Engineer: The binder covers a surface of an mRNA interferase from Bacillota that is mostly loops, with exposed aromatic rings among lysines and arginines.

The target is: MKEFIYRKGDVFLADLGIPHGSEQGGRRPVVIIQNDDGCVYSPTVTMVPMTTAIKKPFQKSHYILRYSDCIRYRSMVEAEQIQTIDKDRIIRRIGHLDPRDISGIEEAMRNHFGFDIPDCIEAP

The starting design, a 67-residue minibinder, is: GPLSRPDQIIYNRIQDVRNSIGTESFKDRLQFLIDLYDDVMGSEDKKQLSLAMQRYWAASIEELKQQ

Predicted structure:
Amino acid sequence: MKEFIYRKGDVFLADLGIPHGSEQGGRRPVVIIQNDDGCVYSPTVTMVPMTTAIKKPFQKSHYILRYSDCIRYRSMVEAEQIQTIDKDRIIRRIGHLDPRDISGIEEAMRNHFGFDIPDCIEAP
Amino acid sequence: GPLSRPDQIIYNRIQDVRNSIGTESFKDRLQFLIDLYDDVMGSEDKKQLSLAMQRYWAASIEELKQQ
Repeated sequence: MKEFIYRKGDVFLADLGIPHGSEQGGRRPVVIIQNDDGCVYSPTVTMVPMTTAIKKPFQKSHYILRYSDCIRYRSMVEAEQIQTIDKDRIIRRIGHLDPRDISGIEEAMRNHFGFDIPDCIEAP
Repeated sequence: GPLSRPDQIIYNRIQDVRNSIGTESFKDRLQFLIDLYDDVMGSEDKKQLSLAMQRYWAASIEELKQQ
């Protein structure tokens, strides 16, 4: 079994298998979004897949990654495609994202999940 | 007035190229801006941008290429 160290913002090549419906599948880069402590002893890891299909780039749950040593082609993440996958699906480490990209993905997740909705006084 | 969310996103990406310090080369940052332009402006997504932002984006790319 391949044993990797998983840190938030790490990029790995993963095999997500045959996609069902609109789910992202196949062999593709994925970004680890789980805090480091949660990864060590778990058989699974939580990630968002990357895509080169730049569709709906302004949607609040989408984030377009900067180019870097590990991001050589225009790439986007879609927070709604978050998955928890078995570590056996991880093939190899590609690199680590710029902190600004990690922050951008986290904002996309907050937008998708609605975590920033004020608690006490907002009605539609 | 305030920029729409799509306009703000593109404005911020342009300023990131102008102002970003150190980690990516200027060449890579500029190429990112060009590639994104081609994708967005070649699709229906451009309709979410004001005409002013579309023109500013194109002009900014041309300006940055001369640096």

How do they fit together?

Analyst: All structures and binding effects here are computed, and would need confirming by experiment. The binder's P6, I9, I10, V40, Q48 and L49 surround the target's F58. Its F32 lies against the target's I64, R66 and Y67. Among the charged groups, binder D16 forms salt bridges with target R66 and R100, and binder D39 with target R74.

Engineer: What does I9V/T23E/D45L do?

Analyst: It is predicted to be very harmful, and no reliable bound arrangement emerges. The substitutions shorten a side chain touching the target's F58, replace a hydrogen-bond partner of its R100, and put leucine where aspartate meets its P57. Any of them could be responsible. The starting design remains the current lead.

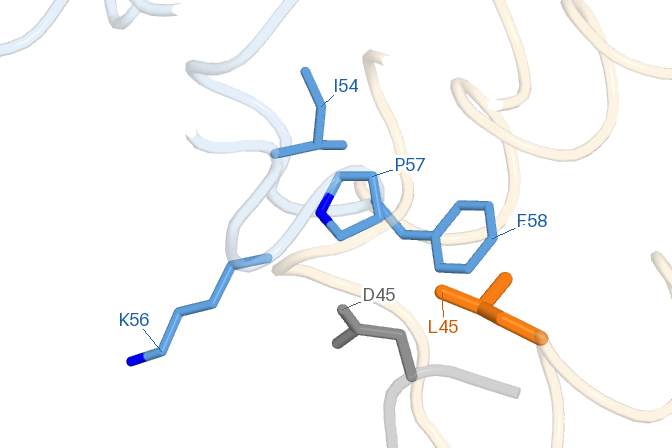
D45L is overlaid on the earlier pose near target I54, K56, P57 and F58, with the old side chain gray, the new one orange and target residues blue. Dashes in these pictures mark polar contacts in a single prediction; the text counts only contacts that most of the models share.

Engineer: And R13E?

Analyst: That is expected to enhance affinity, and it becomes the current lead. The binder's R13 touches the target's Y63 and hydrogen-bonds to the I64 backbone, but sits near the like-charged R66. Glutamate instead forms a salt bridge with the target's R74. The binder shifts, bringing its S25 and D28 against target Y67, while its S20 loses a hydrogen bond to R100. Taking a positive charge out of this arginine-rich patch probably helps.

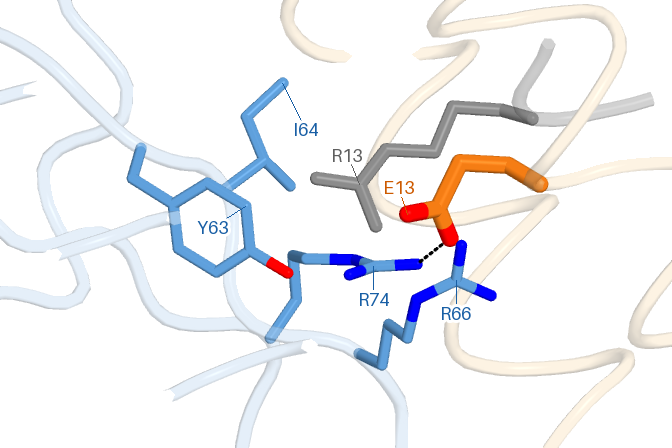
R13E is shown with target Y63, I64, R66 and R74.

Engineer: With E13 in place, how does D16F/D28I/L36E fare?

Analyst: It badly underperforms in silico, with no trustworthy pose. Binder D16 can no longer pair with the target's R66 and R100, position 28 cannot hydrogen-bond to Y67, and a charge replaces the leucine resting against I64 and R74. Each is a plausible cost, but their effects cannot be separated.

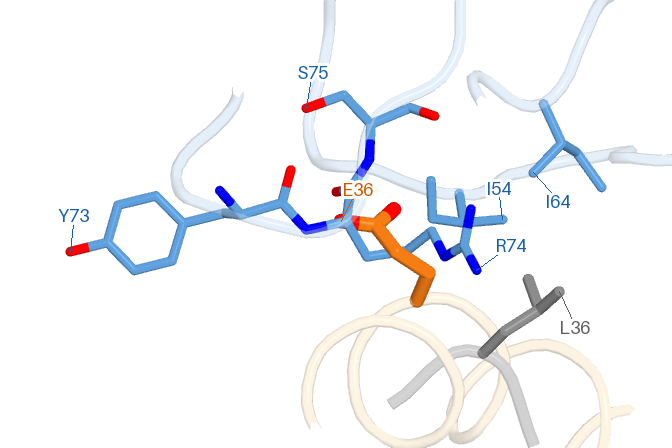
L36E is overlaid on the earlier pose beside target I54, I64, Y73, R74 and S75.

Engineer: What about L51P?

Analyst: It is predicted to weaken binding. Neither residue at this position in the binder's fourth helix keeps contact with the target. Elsewhere, binder D16 trades its bridges to target R66 and R100 for one to R74. Proline can distort a helix, so the effect may be indirect, but the contacts do not establish that.

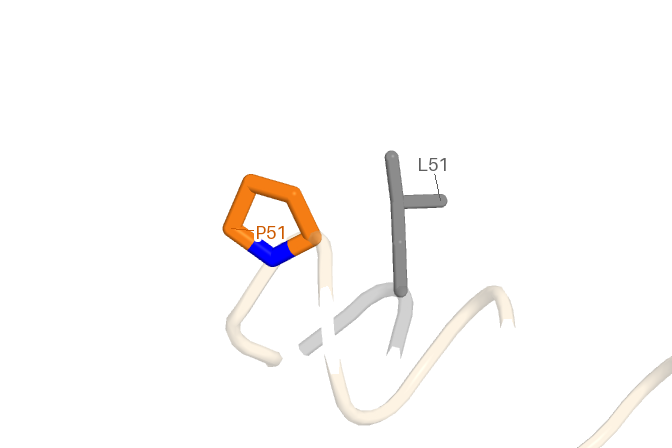
L51P is shown, with no target residue near enough to draw.

Engineer: What happens with P6I/D28V/F32Q?

Analyst: A large loss of affinity is expected. Binder I6 still touches the target's F58, but V28 gives up the hydrogen bond to Y67 and meets Y73. In the current lead, the binder's F32 spans target Y67 and the stretch from I71 to R74. Glutamine makes hydrogen bonds there but no longer reaches I71 or R72, and binder D16 loses target R100. The missing ring may matter, though it is not tested alone.

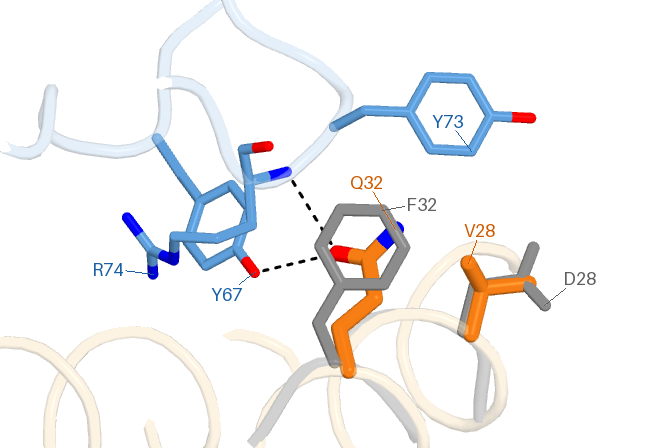
F32Q and D28V appear with target Y67, Y73 and R74, the old binder overlaid on the new pose.

Engineer: And R5E/F32N?

Analyst: This design is predicted to be very harmful to binding. The binder's R5 hydrogen-bonds to the target's F58 backbone and lies along K60, whereas glutamate only grazes K60. The small, polar N32 keeps just R74 from the target patch that phenylalanine covers, and binder D16 loses its bridges to R66 and R100. An acid is evidently no automatic gain near a lysine, although the two substitutions share the result.

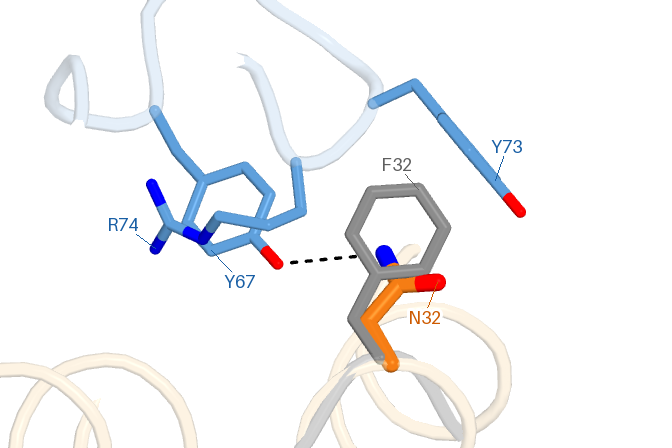
F32N appears with target Y67, Y73 and R74, the old binder overlaid on the new pose.

Engineer: How does S43E do by itself?

Analyst: It falls far below the current lead in silico. The serine sits in a binder loop with no lasting target contact, and with glutamate the complex cannot be placed reliably. The contacts offer no explanation.

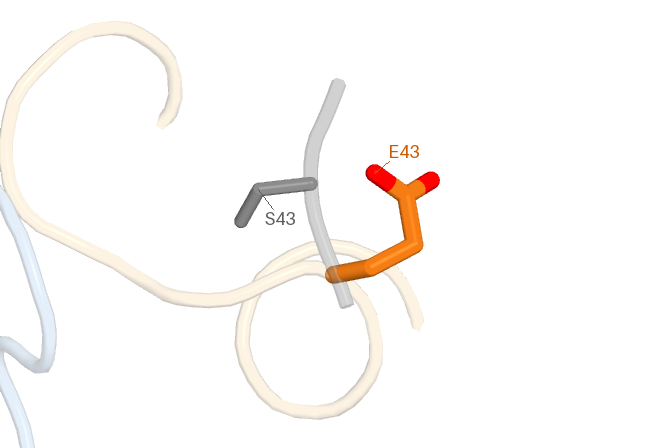
S43E is overlaid on the earlier pose, with no target residue close enough to show.

Engineer: What comes of D16Q/F32I/D45E?

Analyst: It is expected to reduce affinity. The binder's neutral Q16 exchanges the salt bridges to target R66 and R100 for contact with Y67, including a backbone hydrogen bond. I32 retains only the target's R74, so a nonpolar side chain does not necessarily reproduce the ring's reach. E45 touches target F58 in place of aspartate's contacts with K56 and P57. No single substitution can be blamed.

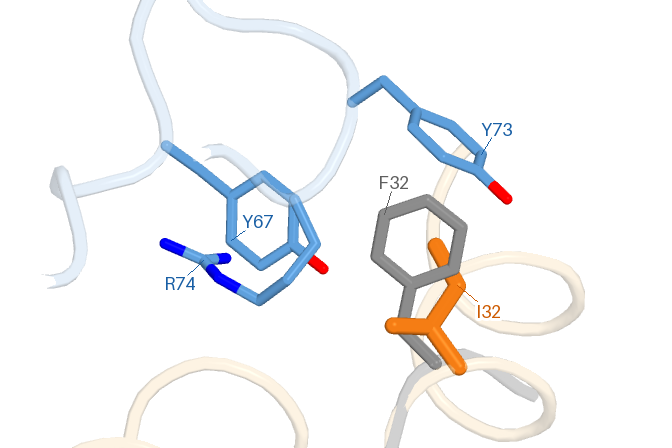
F32I is shown with target Y67, Y73 and R74, the old binder overlaid on the new pose.

Engineer: And M53R?

Analyst: On this lead, it is predicted to weaken binding sharply. Neither side chain engages the target steadily from the binder's fourth helix. Yet the interface rearranges: binder F32 and L36 gain target I54 and P57 respectively, while D16 loses R100 and D28 its hydrogen bond to Y67. How position 53 causes this is unclear.

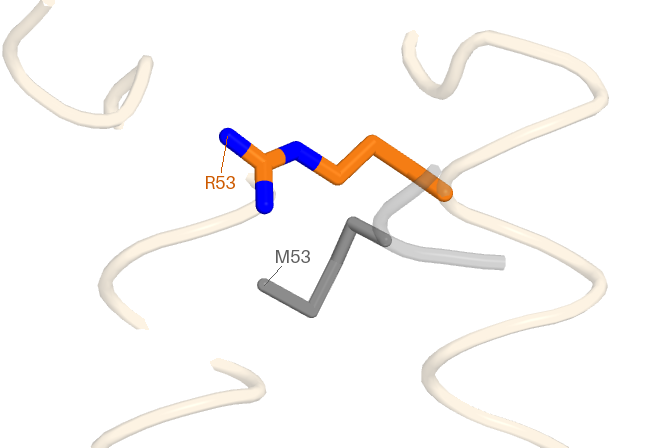
M53R is shown with the old binder overlaid on the new pose and no target residue within drawing range.

Engineer: What does E13H/S43E/L51P give?

Analyst: It outperforms the current lead in silico and takes its place. Binder H13 rests against the target's R66, replacing glutamate's bridge to R74. A largely neutral histidine ring can lie beside arginine without strong repulsion. E43 and P51 make no steady target contact, but binder R5 gains hydrogen bonds to the target's Q59 and H62 backbones. Since S43E and L51P are each predicted to be harmful alone, histidine is a tempting explanation, but only the combination is shown to help in the predictions.

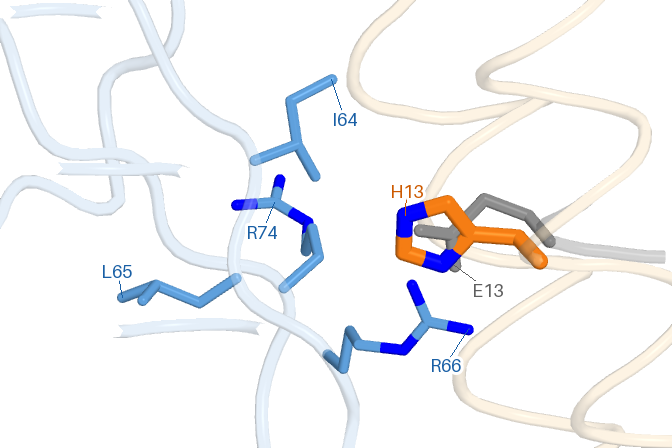
E13H is shown with target I64, L65, R66 and R74.

Engineer: Building on those three, what about H13L/R29E?

Analyst: Affinity is expected to drop steeply. Leucine loses the contact that binder H13 makes with the target's R66. E29 stays against target Y67, as arginine does, and adds a salt bridge to R66, but that does not rescue the design. Position 13 may prefer a polar side chain, or the charge reversal at 29 may carry a cost.

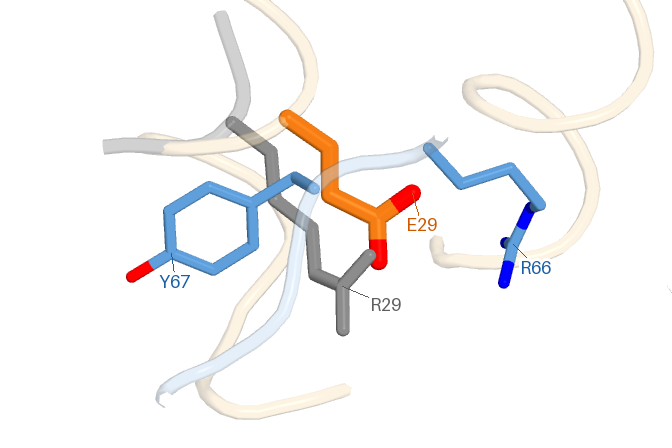
R29E is shown beside target R66 and Y67.

Engineer: And K47E?

Analyst: It is predicted to be harmless, with no clear gain, so the current lead stays. Neither lysine nor glutamate at this spot in the binder's third helix holds a target contact, which fits the lack of change.

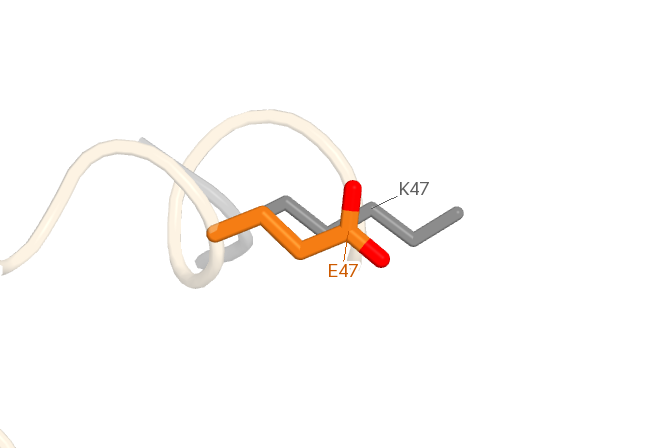
K47E is shown, with no target residue near enough to draw.

Engineer: What about K47E/M53R together?

Analyst: The pair is predicted to strengthen binding and becomes the current lead. Neither residue touches the target steadily, but binder D39 gains target I54, V40 moves onto F58, and E43 reaches K55. Because K47E alone changes little, M53R appears to make the difference, at least alongside E47. The effect looks indirect, and its contrast with M53R on the earlier lead suggests that the surrounding sequence matters.

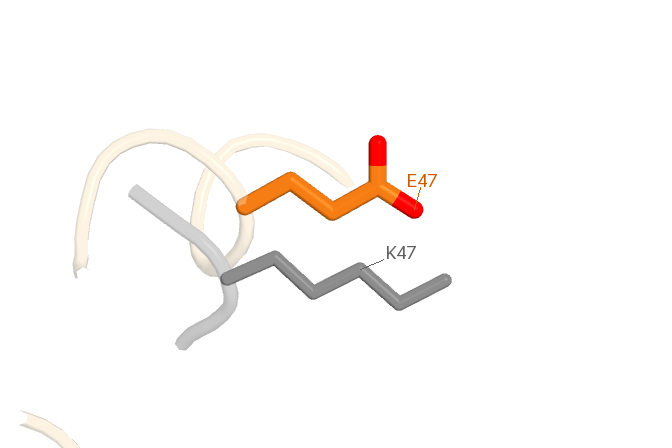
K47E from the K47E/M53R design is shown, with no target residue in range.

Engineer: From there, how does V40T/E43D/D45N fare?

Analyst: It underperforms in silico. The more polar binder T40 keeps the target's P57 but loses F58. Binder E43 lies against target K55 and P57 and hydrogen-bonds to the K56 backbone, while the shorter aspartate holds none of these. N45 gains hydrogen bonds to the target's I54 and K56 backbones but also leaves F58. Reduced cover of that ring and shorter reach at 43 could both contribute.

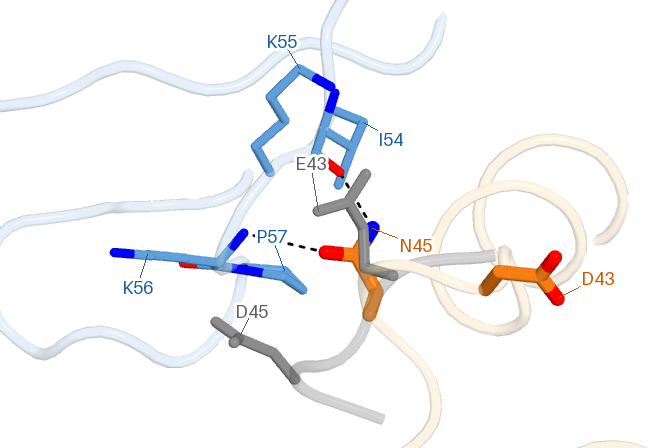
D45N and E43D appear with target I54, K55, K56 and P57, the old binder overlaid on the new pose.

Engineer: What does D28T/D35Y/Q48N do?

Analyst: It is predicted to be severely harmful, leaving no dependable pose. In the current lead, the binder's D28, D35 and Q48 touch the target's Y67, R74 and F58 respectively. The design removes two acids facing a basic surface, adds bulk at 35 and shortens 48. Which change matters most is unresolved.

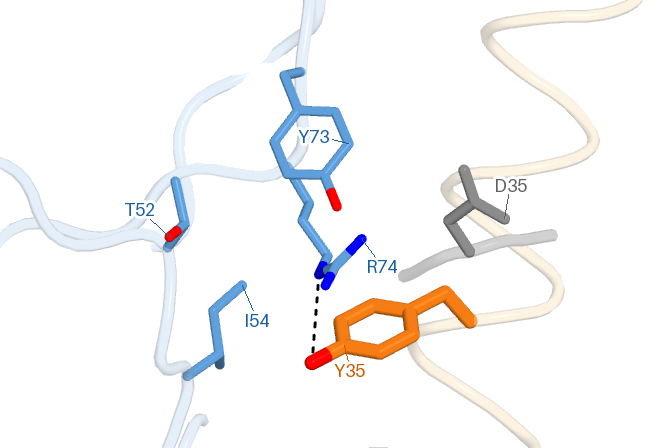
D35Y is shown with target T52, I54, Y73 and R74.

Engineer: And H13Q/D39M?

Analyst: Predicted affinity is about unchanged, so the current lead stays. Binder Q13 hydrogen-bonds to the target's L65 backbone in place of histidine's contact with R66. M39 loses the salt bridge to target R74 but lies against both R74 and I54. That bridge seems dispensable in this pairing, perhaps because nonpolar contact compensates.

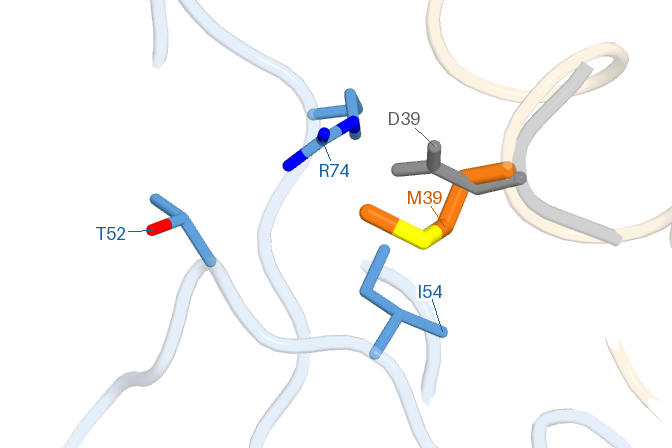
D39M is shown with target T52, I54 and R74.

Engineer: Which design is best overall?

Analyst: The one carrying R13H/S43E/K47E/L51P/M53R relative to the start. It far outperforms the starting design in silico, and its interface is predicted with confidence.

Its sequence is: GPLSRPDQIIYNHIQDVRNSIGTESFKDRLQFLIDLYDDVMGEEDKEQLSPARQRYWAASIEELKQQ

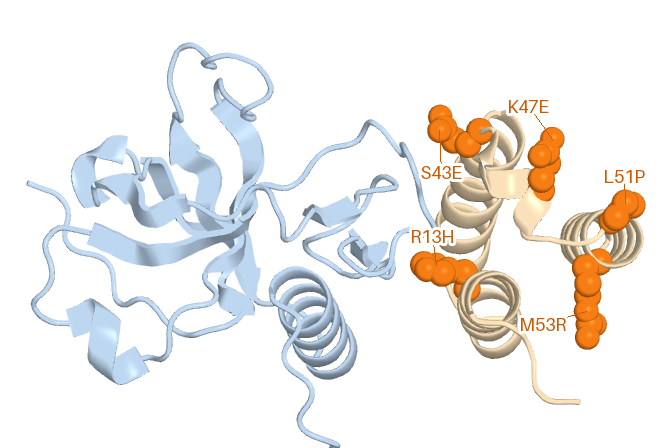
The final complex shows the target in pale blue, the binder in pale orange and the side chains that differ from the start as orange spheres.

Engineer: So what does this target want from a binder?

Analyst: The predictions favor enclosing the target's F58 with mostly nonpolar side chains, here binder P6, I9, I10, V40 and L49, helped by D45 and Q48, with R5 bonding to its backbone. They favor a broad aromatic ring at binder 32, covering target R66, Y67 and I71 to R74, with leucine at 36 against I64. An acid at binder 16 suits target R66 and R100, and glutamate at 43 can reach the K55 to P57 loop. Binder 13 does well with a polar residue other than arginine, while 39 appears to accept aspartate or methionine.

They disfavor arginine at 13, and designs that replace F32, remove the charge at 16 or uncover F58, although the evidence for those last three comes from combined substitutions. They also argue against adding acids indiscriminately or judging positions 43, 51 and 53 in isolation, since their predicted effects depend on the rest of the binder.